Substitutions in a nanobody directed at a bacterial TfoX N-terminal domain-containing protein

Target, a bacterial TfoX N-terminal domain-containing protein: MWEERLKIFDAIVAKCPRFERKGKSMIYTSANGHMFGLLNKAGEIGFRYSKEVQENYIKEFNSDYYKSYGAVMKGYVLIPSNMLTDLDKLAEYLNESYDYVMSLPPK

Starting nanobody, numbered sequentially rather than by an antibody scheme: QVQLQESGGGLVQAGGSLRLSCTTSGFTSSIDAVSWFRQAPGEEREFVGAINRSDGSTDYADSVKGRFTISRDNAKNTFYLQMNSLKTEDTAVYYCAARTKESDAGDFRKLFDYWGQGTQVTVSS

The two are predicted to dock like this:
Amino acid sequence: MWEERLKIFDAIVAKCPRFERKGKSMIYTSANGHMFGLLNKAGEIGFRYSKEVQENYIKEFNSDYYKSYGAVMKGYVLIPSNMLTDLDKLAEYLNESYDYVMSLPPK
Amino acid sequence: QVQLQESGGGLVQAGGSLRLSCTTSGFTSSIDAVSWFRQAPGEEREFVGAINRSDGSTDYADSVKGRFTISRDNAKNTFYLQMNSLKTEDTAVYYCAARTKESDAGDFRKLFDYWGQGTQVTVSS
């Protein structure tokens, strides 16, 4: 159920004091003028990184590029469902994504 | 640049059907995906569905799954939203929007570089 995945997404964000979940039906986090955490309509979670870090995490997680709103999202890593049981680790990965977008020129 | 123009809106009775068109022009090869959004008075713009330009795969909001279908006609540079089993809750201005691979934004509205003007759909009971 998408509602169960929204609860997971919100539980991850709740462990991250520097940002909050935005959106009602289009669920995301953003900072510095950049989105970086997403929940798509299929209930899949994606986190954004630099190209090099993205490619490394895709290999490490045995995962894939993240797709939302009809197309691949640049820099995003699909968080595989087997990782959704460790919310503390996912919060660490999402905080890293936040640090990445804070390093970009502000929009 | 890319231009989008919606057409096909109008008044329809509940249970009826309507087909919207989104005609694209300009540098259409830059388009990665086309999405439909809708906005009812006093509400935020809401995602309806999307289609990948390259492989034709689709995605839909739960509220329209099984009732709405997105398709494309590459020869006409046109995307369609077929709306069946319409409900009064579907009353809104419908927008098509295009994103490119270079899109980067702080919210979903800005993720889409190009937007149509909108077309009104009114579903009467």

All structures and effects on binding were computed, not measured.

1. The first mutant carried Leu111→Thr in CDR3 of the starting nanobody, which served as the template. The leucine had rested against target Met35 and Met73. In silico, affinity fell sharply. No reliable pose emerged, but a shorter, polar side chain probably covered the two methionines poorly.

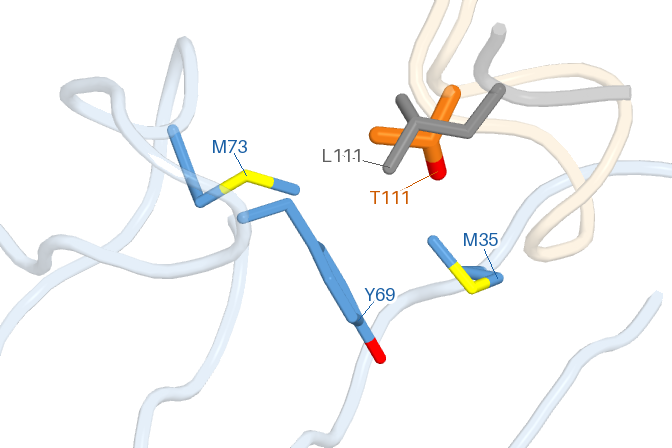
Leu111→Thr beside target Met35, Tyr69 and Met73, with the old side chain gray, the new one orange and target residues blue. Dashes in these pictures mark polar contacts in a single prediction; the text follows the consensus of the predictions, so the two can differ.

2. Arg99→Phe replaced a CDR3 arginine that touched target Ala71 and hydrogen-bonded to the backbone of Val72. The predicted verdict was steady binding, and the template was retained. Phenylalanine lay against target Ala71 and Met73, while binder Ala33 reached Ala71 and binder Asp55 formed a salt bridge with target Lys67. These gains may have offset the lost hydrogen bond.

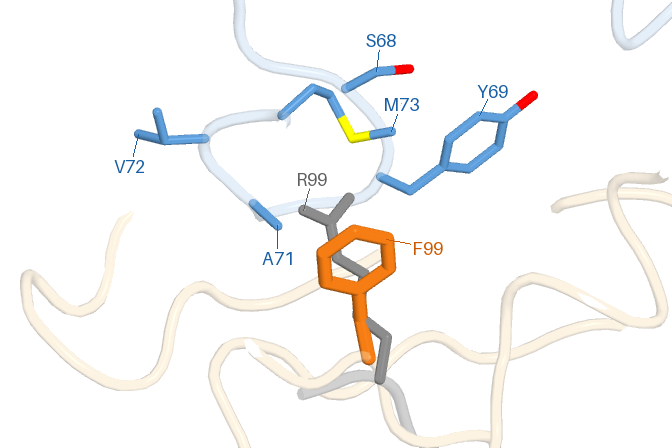
Arg99→Phe with target Ala71, Val72 and Met73.

3. Asp107→Phe altered a CDR3 residue that leaned on target Tyr28. Engagement with the target was predicted to fade. The mutant could not be placed with confidence, so contacts did not explain why a ring failed to benefit from its aromatic neighbour.

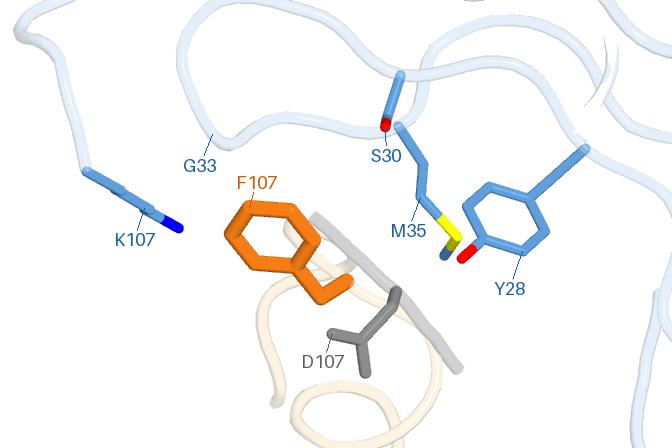
Asp107→Phe with target Tyr28, Ser30 and Met35.

4. Asp104→Tyr exchanged a CDR3 aspartate that formed salt bridges with target Arg48 and Lys107 and hydrogen bonds with His34 and, through its own backbone, Lys107. Modelled binding deteriorated. The new geometry was uncertain, but a neutral tyrosine could not preserve the salt bridges, a likely source of the loss.

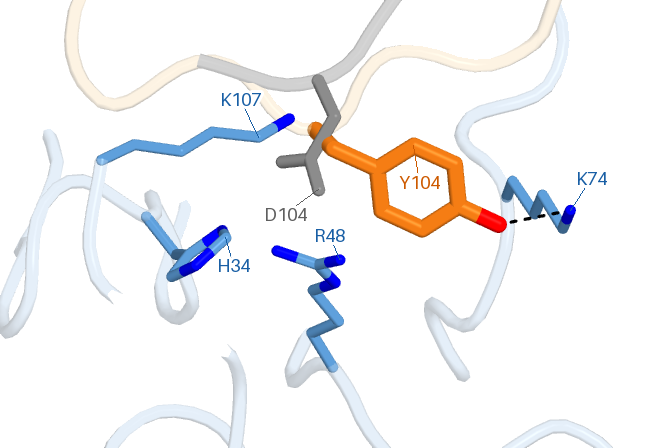
Asp104→Tyr with target His34, Arg48 and Lys107.

5. Arg99→Val put a short, branched side chain where arginine had met target Ala71 and the Val72 backbone. The mutant was computed to bind more loosely than the template and had no dependable pose. Valine presumably gave up the hydrogen bond without the compensating reach of phenylalanine.

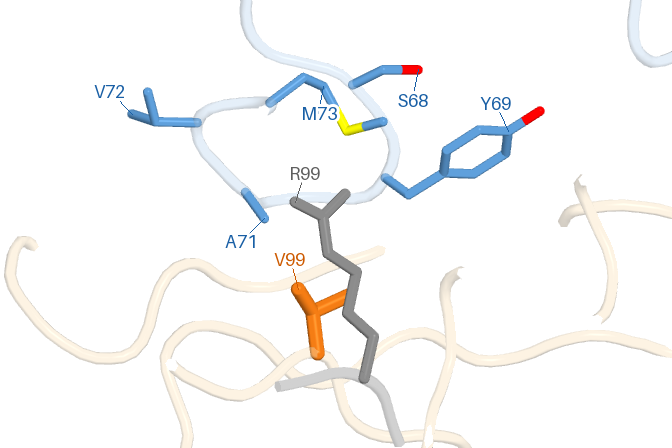
Arg99→Val with target Ala71, Val72 and Met73.

6. Ala50→Ile enlarged a CDR2 residue lying against target Tyr69. One would expect this mutant to bind more weakly than the template. Its placement was unresolved; the added bulk may have crowded a tyrosine already surrounded by binder Phe47, Phe108 and Phe112.

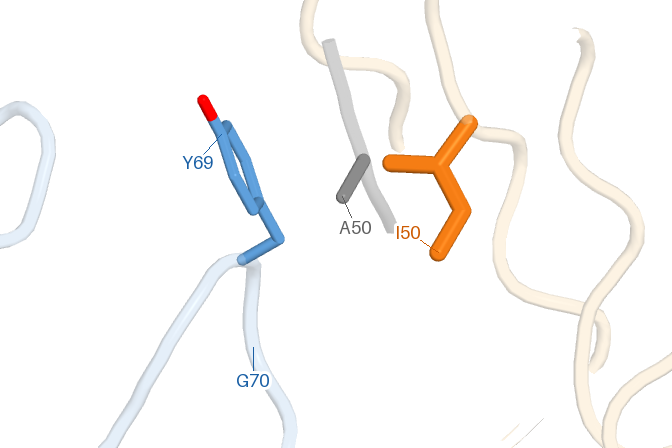
Ala50→Ile with target Tyr69 and Gly70.

7. Asn52→Trp replaced the CDR2 amide that hydrogen-bonded to the backbone of target Gly70. In silico, the substitution lowered affinity. No trustworthy complex was obtained, but the large indole probably could not reproduce that close polar contact.

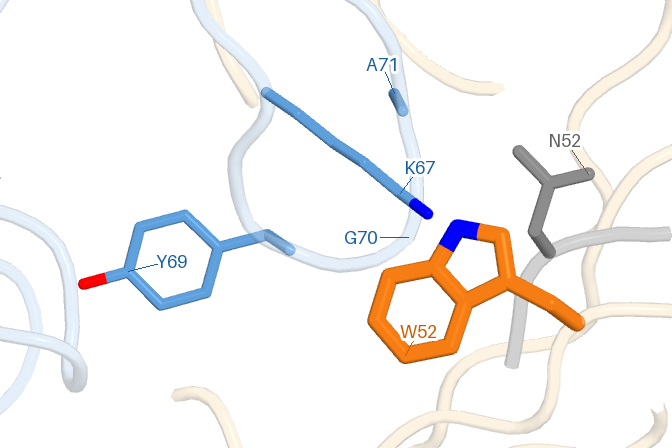
Asn52→Trp with target Lys67, Tyr69 and Gly70.

8. Asp107→Met offered a flexible, nonpolar chain in place of the aspartate against target Tyr28. The computed verdict was worsened binding, with no well-defined pose. Since phenylalanine had also lost ground here, the position may favor the small size or polarity of aspartate.

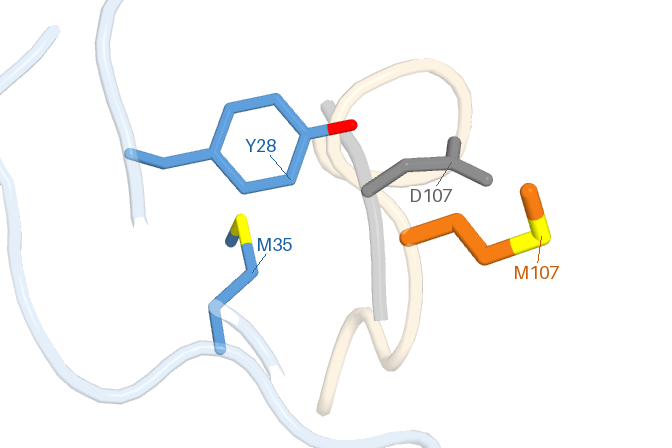
Asp107→Met with target Tyr28 and Met35.

9. Ala33→Met lengthened a CDR1 residue that sat against target Gly70. The mutant's engagement was expected to weaken, and the starting nanobody remained the template. New contacts could not be assigned reliably. Glycine lets a partner approach the backbone closely, which perhaps left no room for methionine.

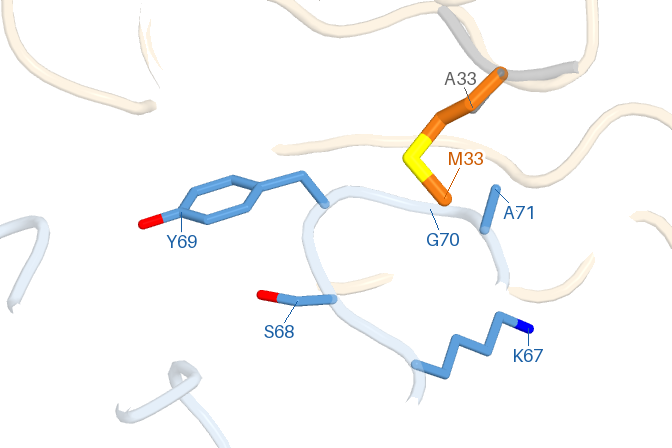
Ala33→Met laid onto the earlier design's pose, with target Tyr69, Gly70 and Ala71.

10. Phe108→Val trimmed a CDR3 side chain that contacted target Met26, Tyr28, Met35 and Tyr69. Predicted binding improved, and this mutant became the template. Valine retained the contacts with Met26, Met35 and Tyr69, while binder Glu102 gained a salt bridge to target Lys74. A smaller hydrophobic group may have let the loop settle more comfortably on the same patch.

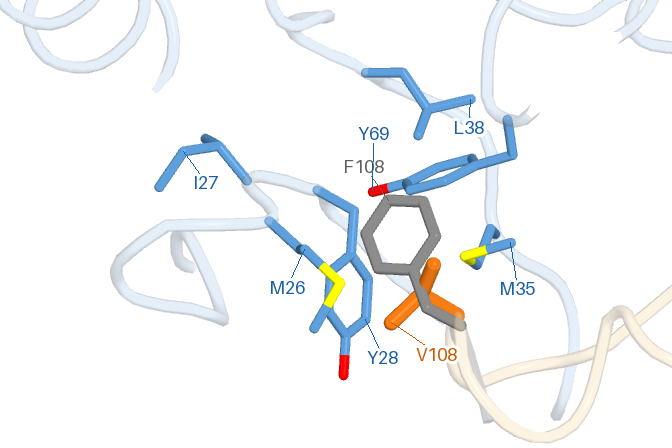
Phe108→Val with target Met26, Tyr28, Met35 and Tyr69.

11. Arg109→Glu reversed the charge of a CDR3 residue that only grazed target Met26. The mutant was computed to bind far more tightly and became the template, now carrying Val108 and Glu109. The glutamate made no persistent target contact, although binder Asp107 regained its contact with target Tyr28. Direct contacts explained little of so large a gain; a better loop conformation or longer-range attraction to the site's basic residues may have contributed.

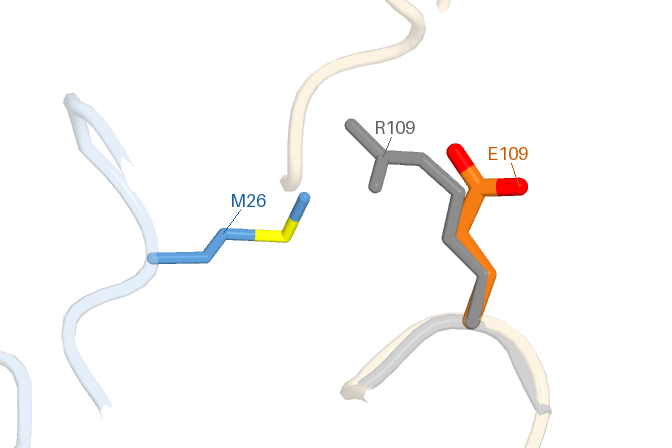
Arg109→Glu with target Met26.

12. Ala105→Gln changed a CDR3 residue whose backbone hydrogen-bonded to that of target Met35. One would expect far weaker binding than with the template. Glutamine instead lay against target Lys74 and paired with its backbone. Binder Asp104 lost target His34 and Arg48 while gaining a salt bridge to Lys107, and binder Phe47 lost target Met26. The longer side chain apparently displaced the loop.

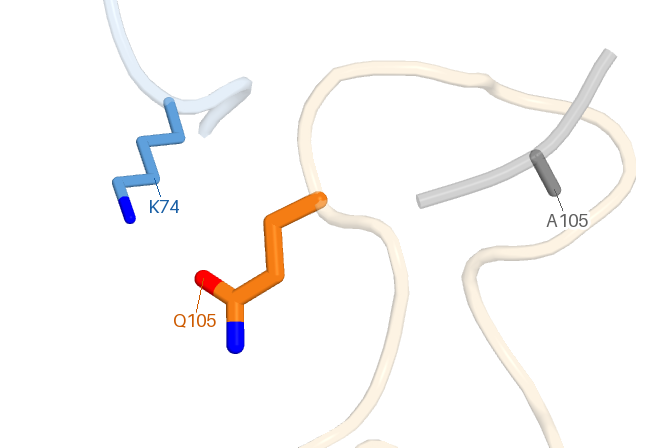
Ala105→Gln with target Lys74, the old binder laid onto the new pose.

13. Leu111→Trp enlarged the leucine that now nestled among target Met35, Tyr69 and Met73. In silico, affinity dropped steeply, and no convincing pose was found. Together with the threonine mutant, this suggested a site selective for both size and hydrophobicity.

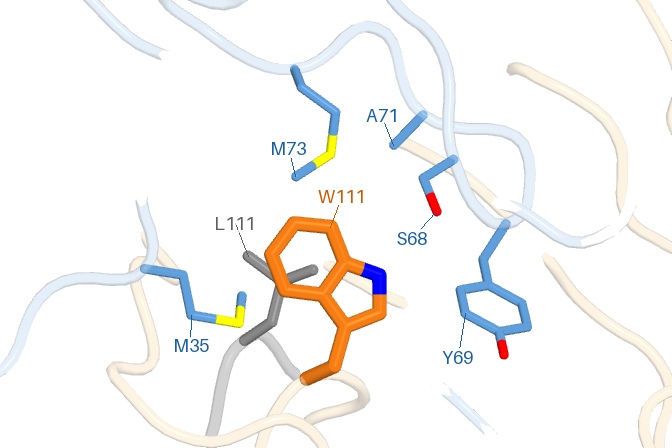
Leu111→Trp with target Met35, Tyr69 and Met73.

14. Ala33→Asp introduced a charge where alanine had touched target Gly70. The predicted verdict was much worse binding. Aspartate only brushed target Tyr69, Gly70 and Ala71; binder Asn52 lost its bond to Gly70, and binder Phe47 lost target Met26 and Lys41. A carboxylate is costly to bury without a partner and probably pushed the surfaces apart.

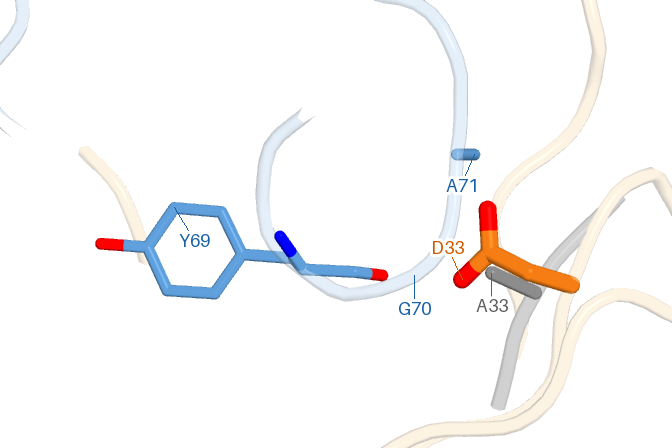
Ala33→Asp with target Tyr69, Gly70 and Ala71.

15. Ala105→Val added branching at the residue paired with the backbone of target Met35. Engagement was predicted to fade greatly. Valine lay instead against target Met73, Lys74 and Tyr76. Binder Asp104 again traded target His34 and Arg48 for a Lys107 salt bridge, and new contacts from binder Arg99 and Lys101 did not compensate. As with glutamine, extra bulk seemed incompatible with the original backbone pairing.

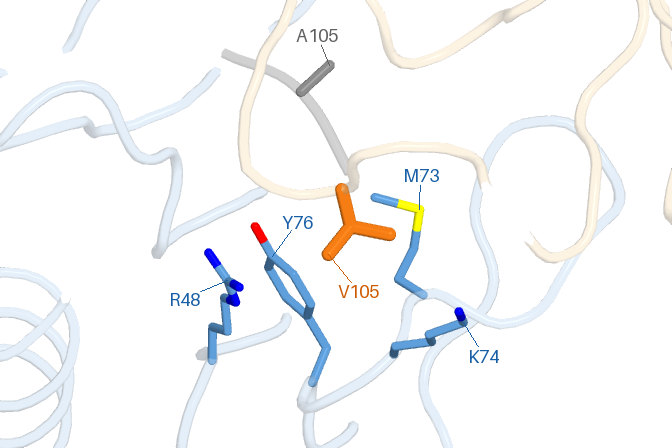
Ala105→Val with target Met73, Lys74 and Tyr76, the old binder laid onto the new pose.

16. Asn52→Val put a nonpolar group in place of the amide bonded to target Gly70. Modelled binding deteriorated severely. Valine touched Gly70 without a hydrogen bond, and binder Ala50 lost target Tyr69. These losses presumably outweighed the new contacts of binder Ser103 with target Met73 and Lys74.

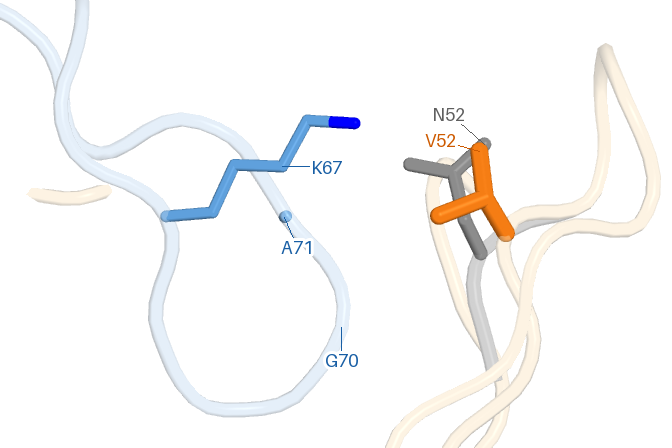
Asn52→Val with target Lys67, Gly70 and Ala71.

17. Asn52→Arg exchanged the same partner of target Gly70 for a long cation. The mutant was computed to be a looser binder than the template. Arginine touched Gly70 without the hydrogen bond and approached target Lys67, probably incurring repulsion. Binder Ser103 again gained contacts, but binder Ala50 and Val108 parted from target Tyr69 and Met35, respectively.

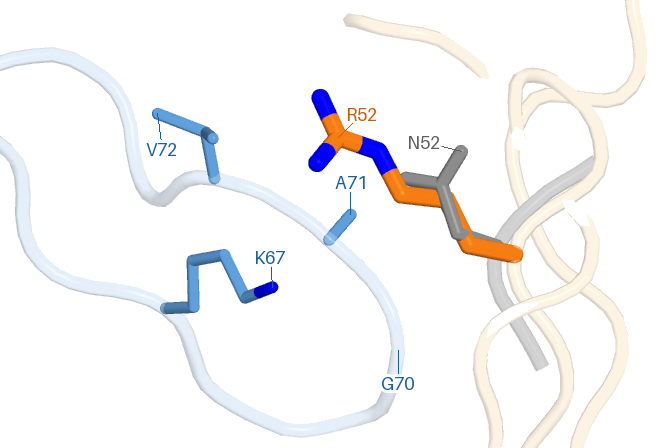
Asn52→Arg with target Lys67 and Gly70.

18. Ser35→Tyr placed a ring at a binder CDR1 position that scarcely reached target Tyr69. One would expect this mutant to bind far more weakly. Its bound arrangement remained uncertain, but the space beside Tyr69 may have been too narrow for another ring.

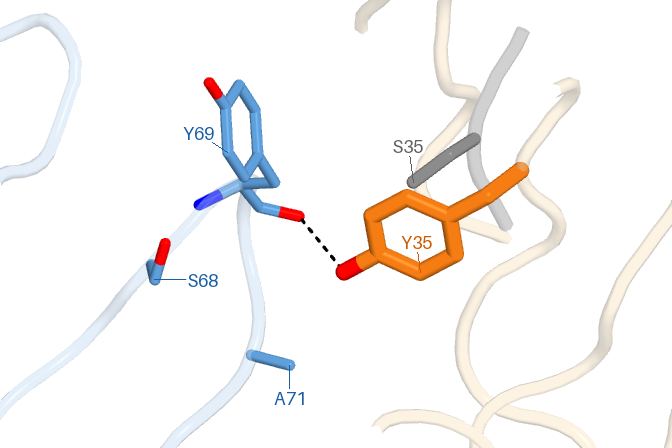
Ser35→Tyr with target Ser68, Tyr69 and Ala71.

19. Asp104→Tyr was made again, in a template where aspartate bonded to target His34, paired with Arg48 and met Lys107 through its backbone. In silico, affinity fell heavily. Tyrosine rested against target Arg48 and Lys74, but such packing seemed a poor replacement for the polar network.

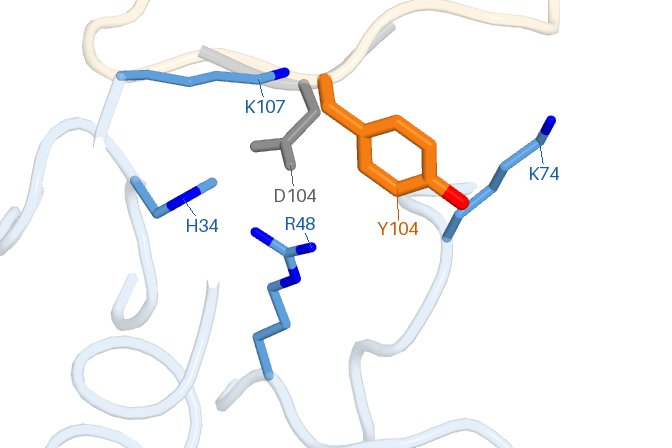
Asp104→Tyr with target His34, Arg48, Lys74 and Lys107.

The best design combined Phe108→Val and Arg109→Glu. It was predicted to bind far better than the starting nanobody, although its interface was modelled with only moderate confidence.

Final nanobody: QVQLQESGGGLVQAGGSLRLSCTTSGFTSSIDAVSWFRQAPGEEREFVGAINRSDGSTDYADSVKGRFTISRDNAKNTFYLQMNSLKTEDTAVYYCAARTKESDAGDVEKLFDYWGQGTQVTVSS

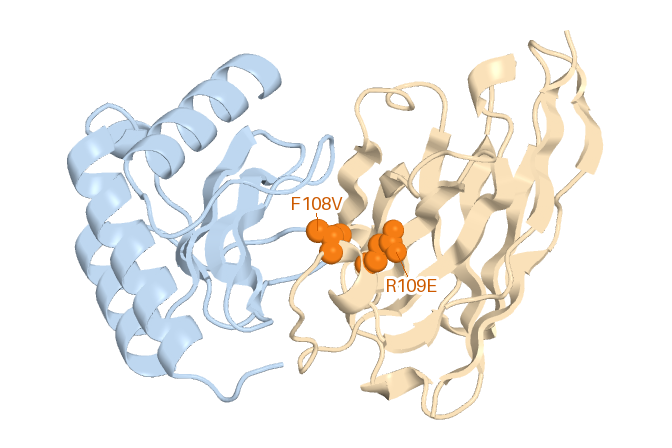
The final complex, with the target pale blue, the binder pale orange and the side chains that differ from the start as orange spheres.

Overall, the predictions favored moderately sized aliphatic side chains, binder Val108 and Leu111, on the target patch formed by Met26, Tyr28, Met35, Tyr69 and Met73, supported by binder Phe37, Phe47 and Phe112. They favored two precise polar anchors: binder Asp104 against target His34, Arg48 and Lys107, and binder Asn52 against the target Gly70 backbone. In the binder, aspartate was preferred to large nonpolar residues at 107 and glutamate to arginine at 109, while position 99 accepted arginine or phenylalanine but suffered with valine.

Small residues were favored at binder positions 33, 35 and 50, facing target Tyr69 and Gly70, and at 105, where binder Ala105 and Gly106 paired with the target backbone. The changes to avoid, on these predictions, were added bulk at such close approaches, a carboxylate against target Gly70, a small polar or bulky aromatic residue at binder position 111, and the exchange of either polar anchor for packing alone.